# Minibinder mutants against Protein MIX23

The target was Protein MIX23 from Patellogastropoda.

Target sequence: MRLMDDRIIYALNTSIPTESFTNKVNPATECEKLYREMLKEHESRQVVIKKCITEVSQKVNALKDQRAKDEDDMTVYKNLRKEQKMLHLMQNELNVEEVLKDRSYRTFDEKCRRVYTIPKLNV

Starting binder sequence: SNAEKRAANSAILRGIIAGYRGFLDDTVADVDGGIMDYDDAIDFLSLLIALFQTRPSQVKALGPISPSVLEAAEDLLQKLKDYRKKVEELKAQ

All structures and binding outcomes here were predicted by computation, and none was measured.

## Around the binder's loop

With G to Q at position 34 and Q to H at position 58 in place, the binder was predicted to fall far below the starting design. The binder's loop residue G34 had only grazed the target's K78, and Q58, in helix 2, had no lasting contact. The mutant could not be placed reliably on the target. Losing a flexible glycine may have strained the loop, but the contacts offered no explanation.

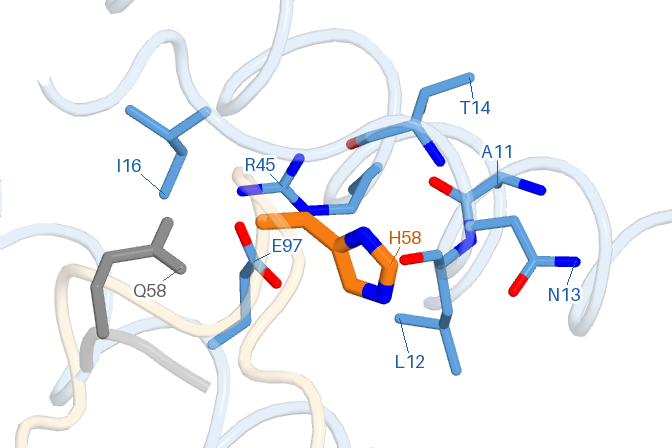
Q to H at position 58, overlaid on the earlier pose near target L12, N13 and I16, with the old side chain gray, the new one orange and target residues blue. These views use one predicted model apiece and draw its polar contacts as dashes; the discussion ignores those that don't recur across predictions.

According to the model, D to N at position 30 with M to K at position 36 likely diminished binding greatly. The binder's D30, in helix 1, had formed salt bridges with target R81 and K85, and loop residue M36 had rested against K85. No dependable pose emerged. Removing an acid and adding a base probably suited this positive patch poorly.

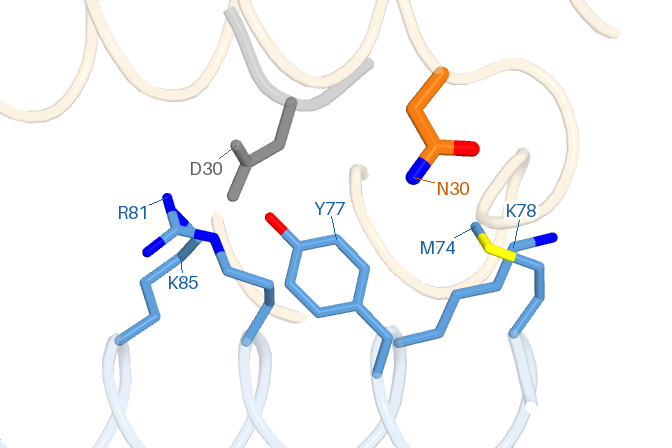
D to N at position 30, overlaid on the earlier pose near target R81 and K85.

When G to P at position 34 and L to N at position 47 were made, predicted recognition of the target deteriorated sharply. The binder's L47, in helix 2, had lain against target M86 and L89, and the mutant's placement was uncertain. A polar amide on that nonpolar surface or a rigid proline in the loop could have been responsible.

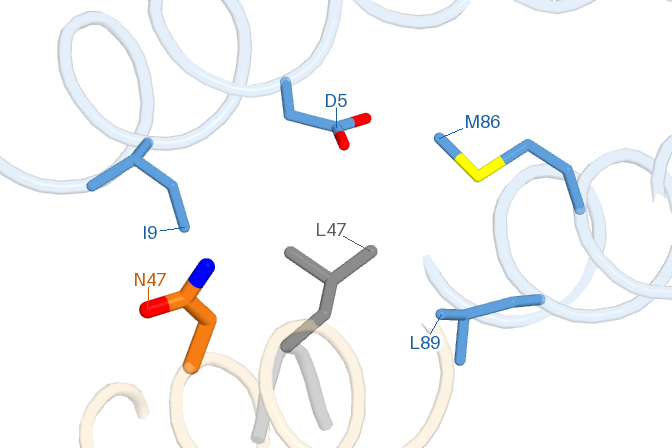
L to N at position 47, overlaid on the earlier pose near target M86 and L89.

## Helix 2 near the target's R103

Owing to N to Y at position 9 and A to W at position 61, the modelled complex weakened greatly. The binder's Y9, in helix 1, hydrogen-bonded to target D102, where N9 had only brushed R106. W61 leaned on target R103, as the alanine had. However, the pose shifted and brought the binder's K5 near target R106, and repulsion between them may have outweighed the new bond.

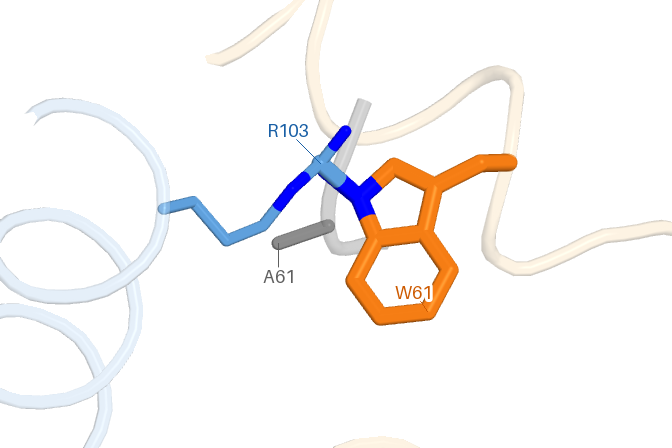
A to W at position 61 beside target R103, with the old binder overlaid on the new pose.

What A to H at position 61 and L to F at position 62 did to predicted binding was reduce it. The binder's F62 met target V99 and R103, where leucine had hardly reached V96. H61, though, only skimmed target I9 and R103, and the binder's I16 lost its backbone hydrogen bond to target N92. These losses may have offset the added contact.

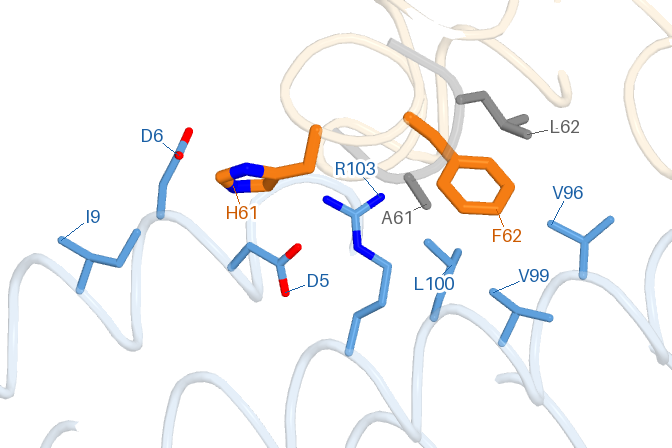
A to H at position 61 and L to F at position 62 near target I9, V99 and R103, with the old binder overlaid on the new pose.

With L to I at position 51 and A to K at position 61, the binder was predicted to outperform the starting design. The pose shifted, and the binder's I51 sat against target L12 instead of L89 and E93. K61, long enough to offer both a carbon chain and a polar tip, lay against target T18 and hydrogen-bonded to S15. Target R103, formerly beside A61, now engaged the binder's N9 and I12, while the binder's I16 let go of target N92 and N95. The gain may have come from this rearrangement as a whole. The mutant became the working design.

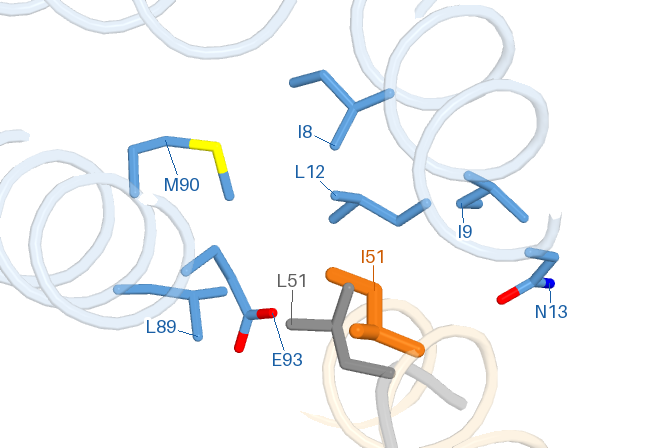
L to I at position 51 among target L12, L89 and E93.

## Along both helices

The model indicated that D to K at position 40 with A to N at position 50 likely diminished binding severely relative to the working design. In helix 2, the binder's D40 had formed a salt bridge with target K82, while A50 had touched target I9 and made a backbone hydrogen bond to N13. The mutant had no reliable pose, plausibly because one lysine now faced another.

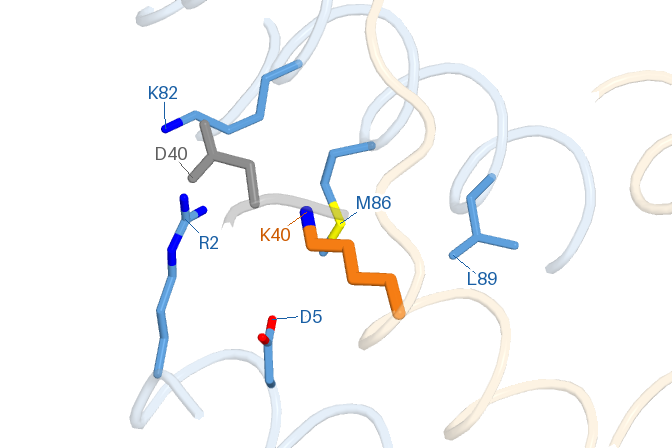
D to K at position 40, overlaid on the earlier pose near target K82.

Once K to R at position 5 and Y to F at position 20 were made, recognition was expected to deteriorate greatly. In helix 1, the binder's R5 lay against the like-charged target R106, whereas K5 had paired with E110. F20 contacted target L89, N92 and V96 but lacked the hydroxyl that let tyrosine hydrogen-bond to E93. The pose shifted, and the binder's N9 and I12 left target R103. Either lost polar anchor could have mattered.

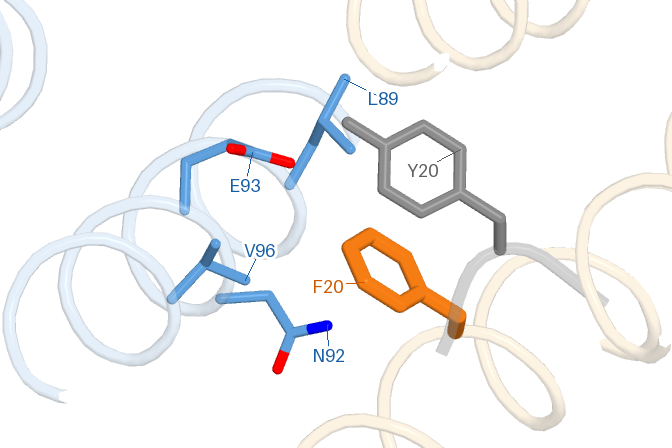
Y to F at position 20 near target L89, N92, E93 and V96.

Owing to A to R at position 8 and Q to Y at position 58, the predicted complex weakened. The binder's A8 had grazed target R103, and R8 merely grazed D102. Q58 had hydrogen-bonded to the backbone of target L12 and touched I16, whereas Y58 bonded to S104. The binder's N9 and I12 again left target R103 in a shifted pose, a possible source of the decline.

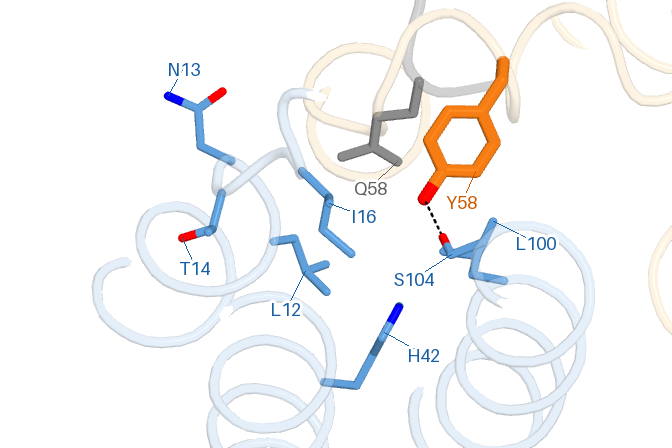
Q to Y at position 58 near target L12, I16 and S104.

The effect of K to R at position 5 with K to Q at position 61 was to reduce predicted binding. The binder's R5 again sat near target R106 instead of pairing with E110. Q61 gave up the lysine's contacts with target S15 and T18 and scarcely reached S20. The pose moved, breaking the salt bridge from binder D37 to target K78. Both mutants carrying R5 suggested charge repulsion, though neither isolated it.

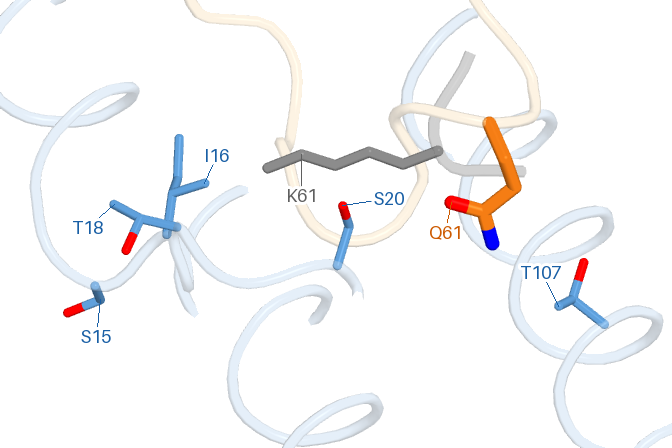
K to Q at position 61 near target S15, T18 and S20.

Carrying F to D at position 23 and D to S at position 40, the binder was predicted to underperform the working design by a wide margin. The binder's F23, in helix 1, had covered target H88, L89 and N92, and D40 had paired with K82. No trustworthy pose remained. Aspartate was probably a poor substitute for an aromatic ring beside leucine, and serine could not form a salt bridge.

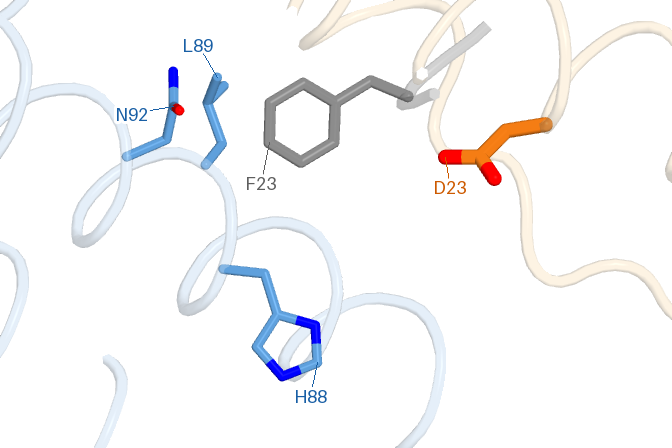
F to D at position 23, overlaid on the earlier pose near target H88, L89 and N92.

## From the binder's N-terminus to helix 2

By the model's account, K to S at position 5 with I to Y at position 51 likely enhanced binding. The binder's S5 traded the salt bridge with target E110 for a hydrogen bond to R103, which the binder's A8 now also touched. Where I51 had reached only target L12, Y51 spanned I8, I9, L12, L89, M90 and E93. The ring appeared to fill a largely nonpolar groove between target helices, although the serine may have shared in the gain. This mutant became the working design.

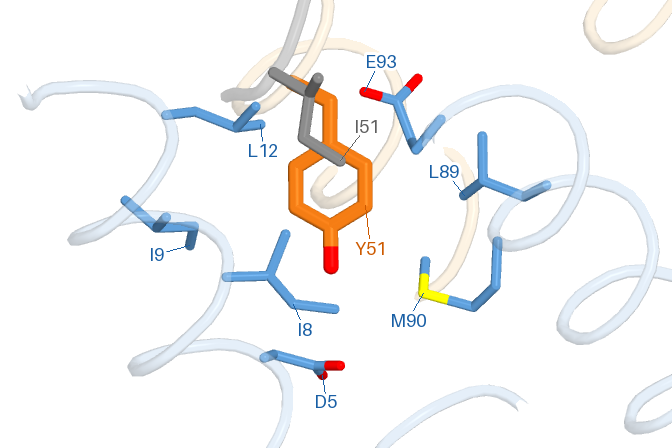
I to Y at position 51 among target I8, I9, L12, L89, M90 and E93.

After D to W at position 26 and T to D at position 27, modelled recognition deteriorated steeply. Both positions lay in the binder's helix 1 by target K85, with which D26 had made a backbone hydrogen bond and T27 only faint contact. The mutant's pose was unresolved. Tryptophan may have crowded this charged edge, and moving the acid along by one position evidently did not compensate.

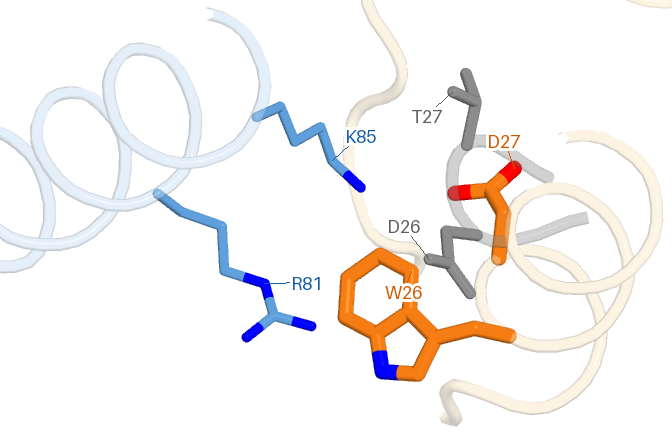
D to W at position 26 and T to D at position 27, overlaid on the earlier pose near target R81 and K85.

As a result of Y to H at position 20 and M to D at position 36, the computed complex weakened drastically. The binder's Y20 had touched target L89 and hydrogen-bonded to E93, and M36 had lain along K85. The model could not settle on a pose. Histidine may have been too short to do both of tyrosine's jobs. As with the earlier lysine, a charge at position 36 may also have been a poor replacement for nonpolar contact.

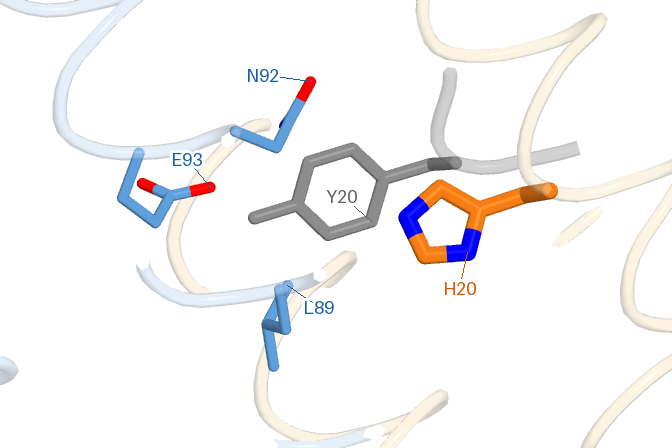
Y to H at position 20, overlaid on the earlier pose near target L89 and E93.

What D to Q at position 30 and Q to V at position 58 did to predicted binding was cut it sharply. The binder lost the charge that had paired D30 with target R81 and K85, and valine had no polar group to replace Q58's bond to the backbone of target L12. The pose was again unreliable. Both mutants that neutralized D30 fared badly, suggesting that its charge mattered, though each carried a second mutation.

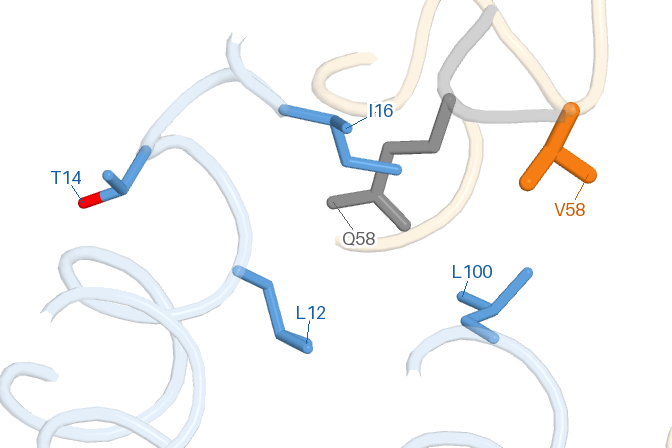
Q to V at position 58, overlaid on the earlier pose near target L12 and I16.

## Facing the target's L12 and R103

With N to D at position 9 and Y to L at position 51 in place, the binder was predicted to roughly match the working design. The binder's D9 replaced a hydrogen bond to target R103 with a salt bridge. L51 kept target I9, L12, L89 and E93 but lost I8 and M90, while the binder's L47 picked up I9 and L89. The charge pair may have balanced the smaller side chain. The mutations were not kept.

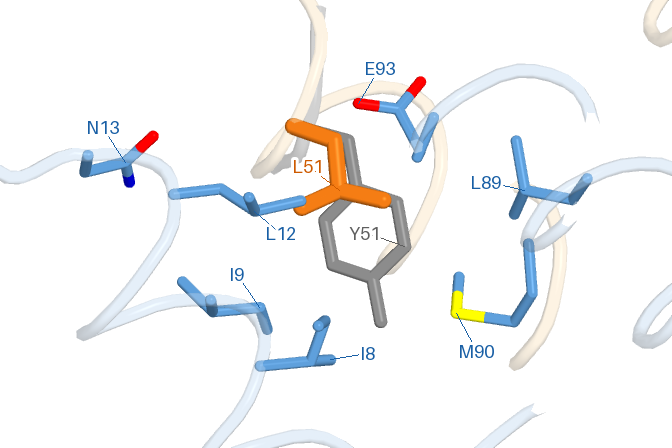
Y to L at position 51 among target I8, I9, L12, L89, M90 and E93.

From what the model showed, Y to L at position 51 with Q to K at position 53 likely diminished binding greatly. This time the binder's L51 reached only target L89 and E93, the pose shifted, and the binder's S5, A8 and N9 all left target R103. Position 53, in helix 2, had no stable contact as either residue. Leucine might have needed D9 to hold the pose, or K53 might have acted indirectly. The contacts could not distinguish these explanations.

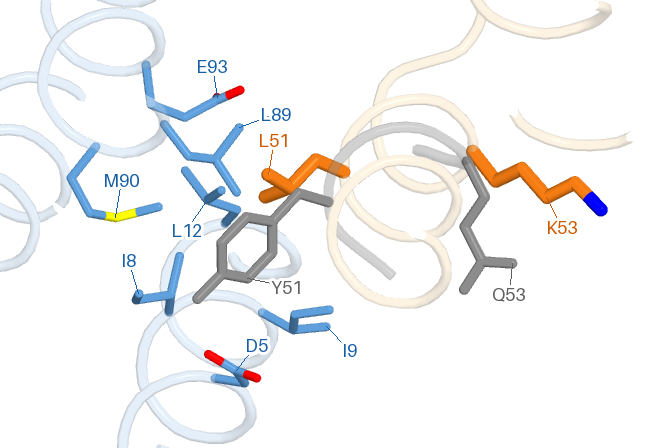
Y to L at position 51 and Q to K at position 53, with target I9, L12, L89 and E93.

When I to T at position 12 and Q to F at position 58 were made, recognition was expected to continue about as before. In helix 1, the binder's T12 kept target V99 but lost R103, as did the binder's S5. F58 exchanged the hydrogen bond to the backbone of target L12 for contact with S15 and L100. New packing apparently balanced the losses, so that bond was not indispensable. The working design was unchanged.

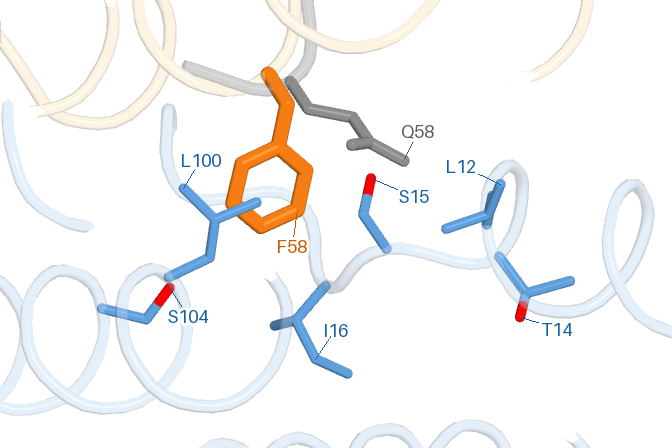
Q to F at position 58 near target L12, S15 and L100.

## The whole interface

The best design carried K to S at position 5, L to Y at position 51 and A to K at position 61. It was predicted to bind far better than the starting design, with a confidently modelled interface.

Final binder sequence: SNAESRAANSAILRGIIAGYRGFLDDTVADVDGGIMDYDDAIDFLSLLIAYFQTRPSQVKKLGPISPSVLEAAEDLLQKLKDYRKKVEELKAQ

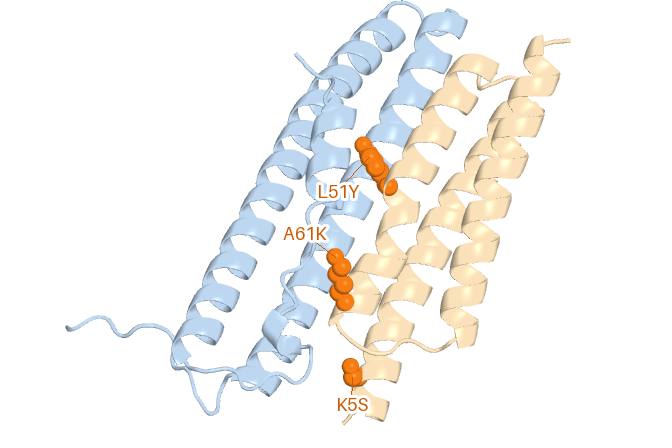
The final complex, with the target pale blue, the binder pale orange and side chains that differ from the start as orange spheres.

Because mutations came in pairs, preferences at single positions remained inferences. At the center, the predictions favored nonpolar binder side chains around target L89: F23, F44, L48 and, on neighboring M86, L47. They favored tyrosine at binder position 20, with its hydrogen bond to target E93, which also paired with binder R55. Tyrosine at position 51 filled the groove between target I8, I9 and L12 and target L89 and M90, while leucine matched it only alongside D9.

Opposite the target's basic K78, R81, K82 and K85, the predictions favored acids at binder positions 26, 30, 37 and 40, supported by nonpolar I35 and M36. Around target R103, they favored small or polar binder residues, namely S5, A8 and N9 or D9. Lysine suited binder position 61 near target T18, and position 58 accepted glutamine or, alongside T12, phenylalanine.

The predictions argued against neutralizing or reversing the binder's acids, putting polar or charged residues at positions 23, 36 or 47, replacing G34 or Y20, and placing arginine at position 5 near the target's R106.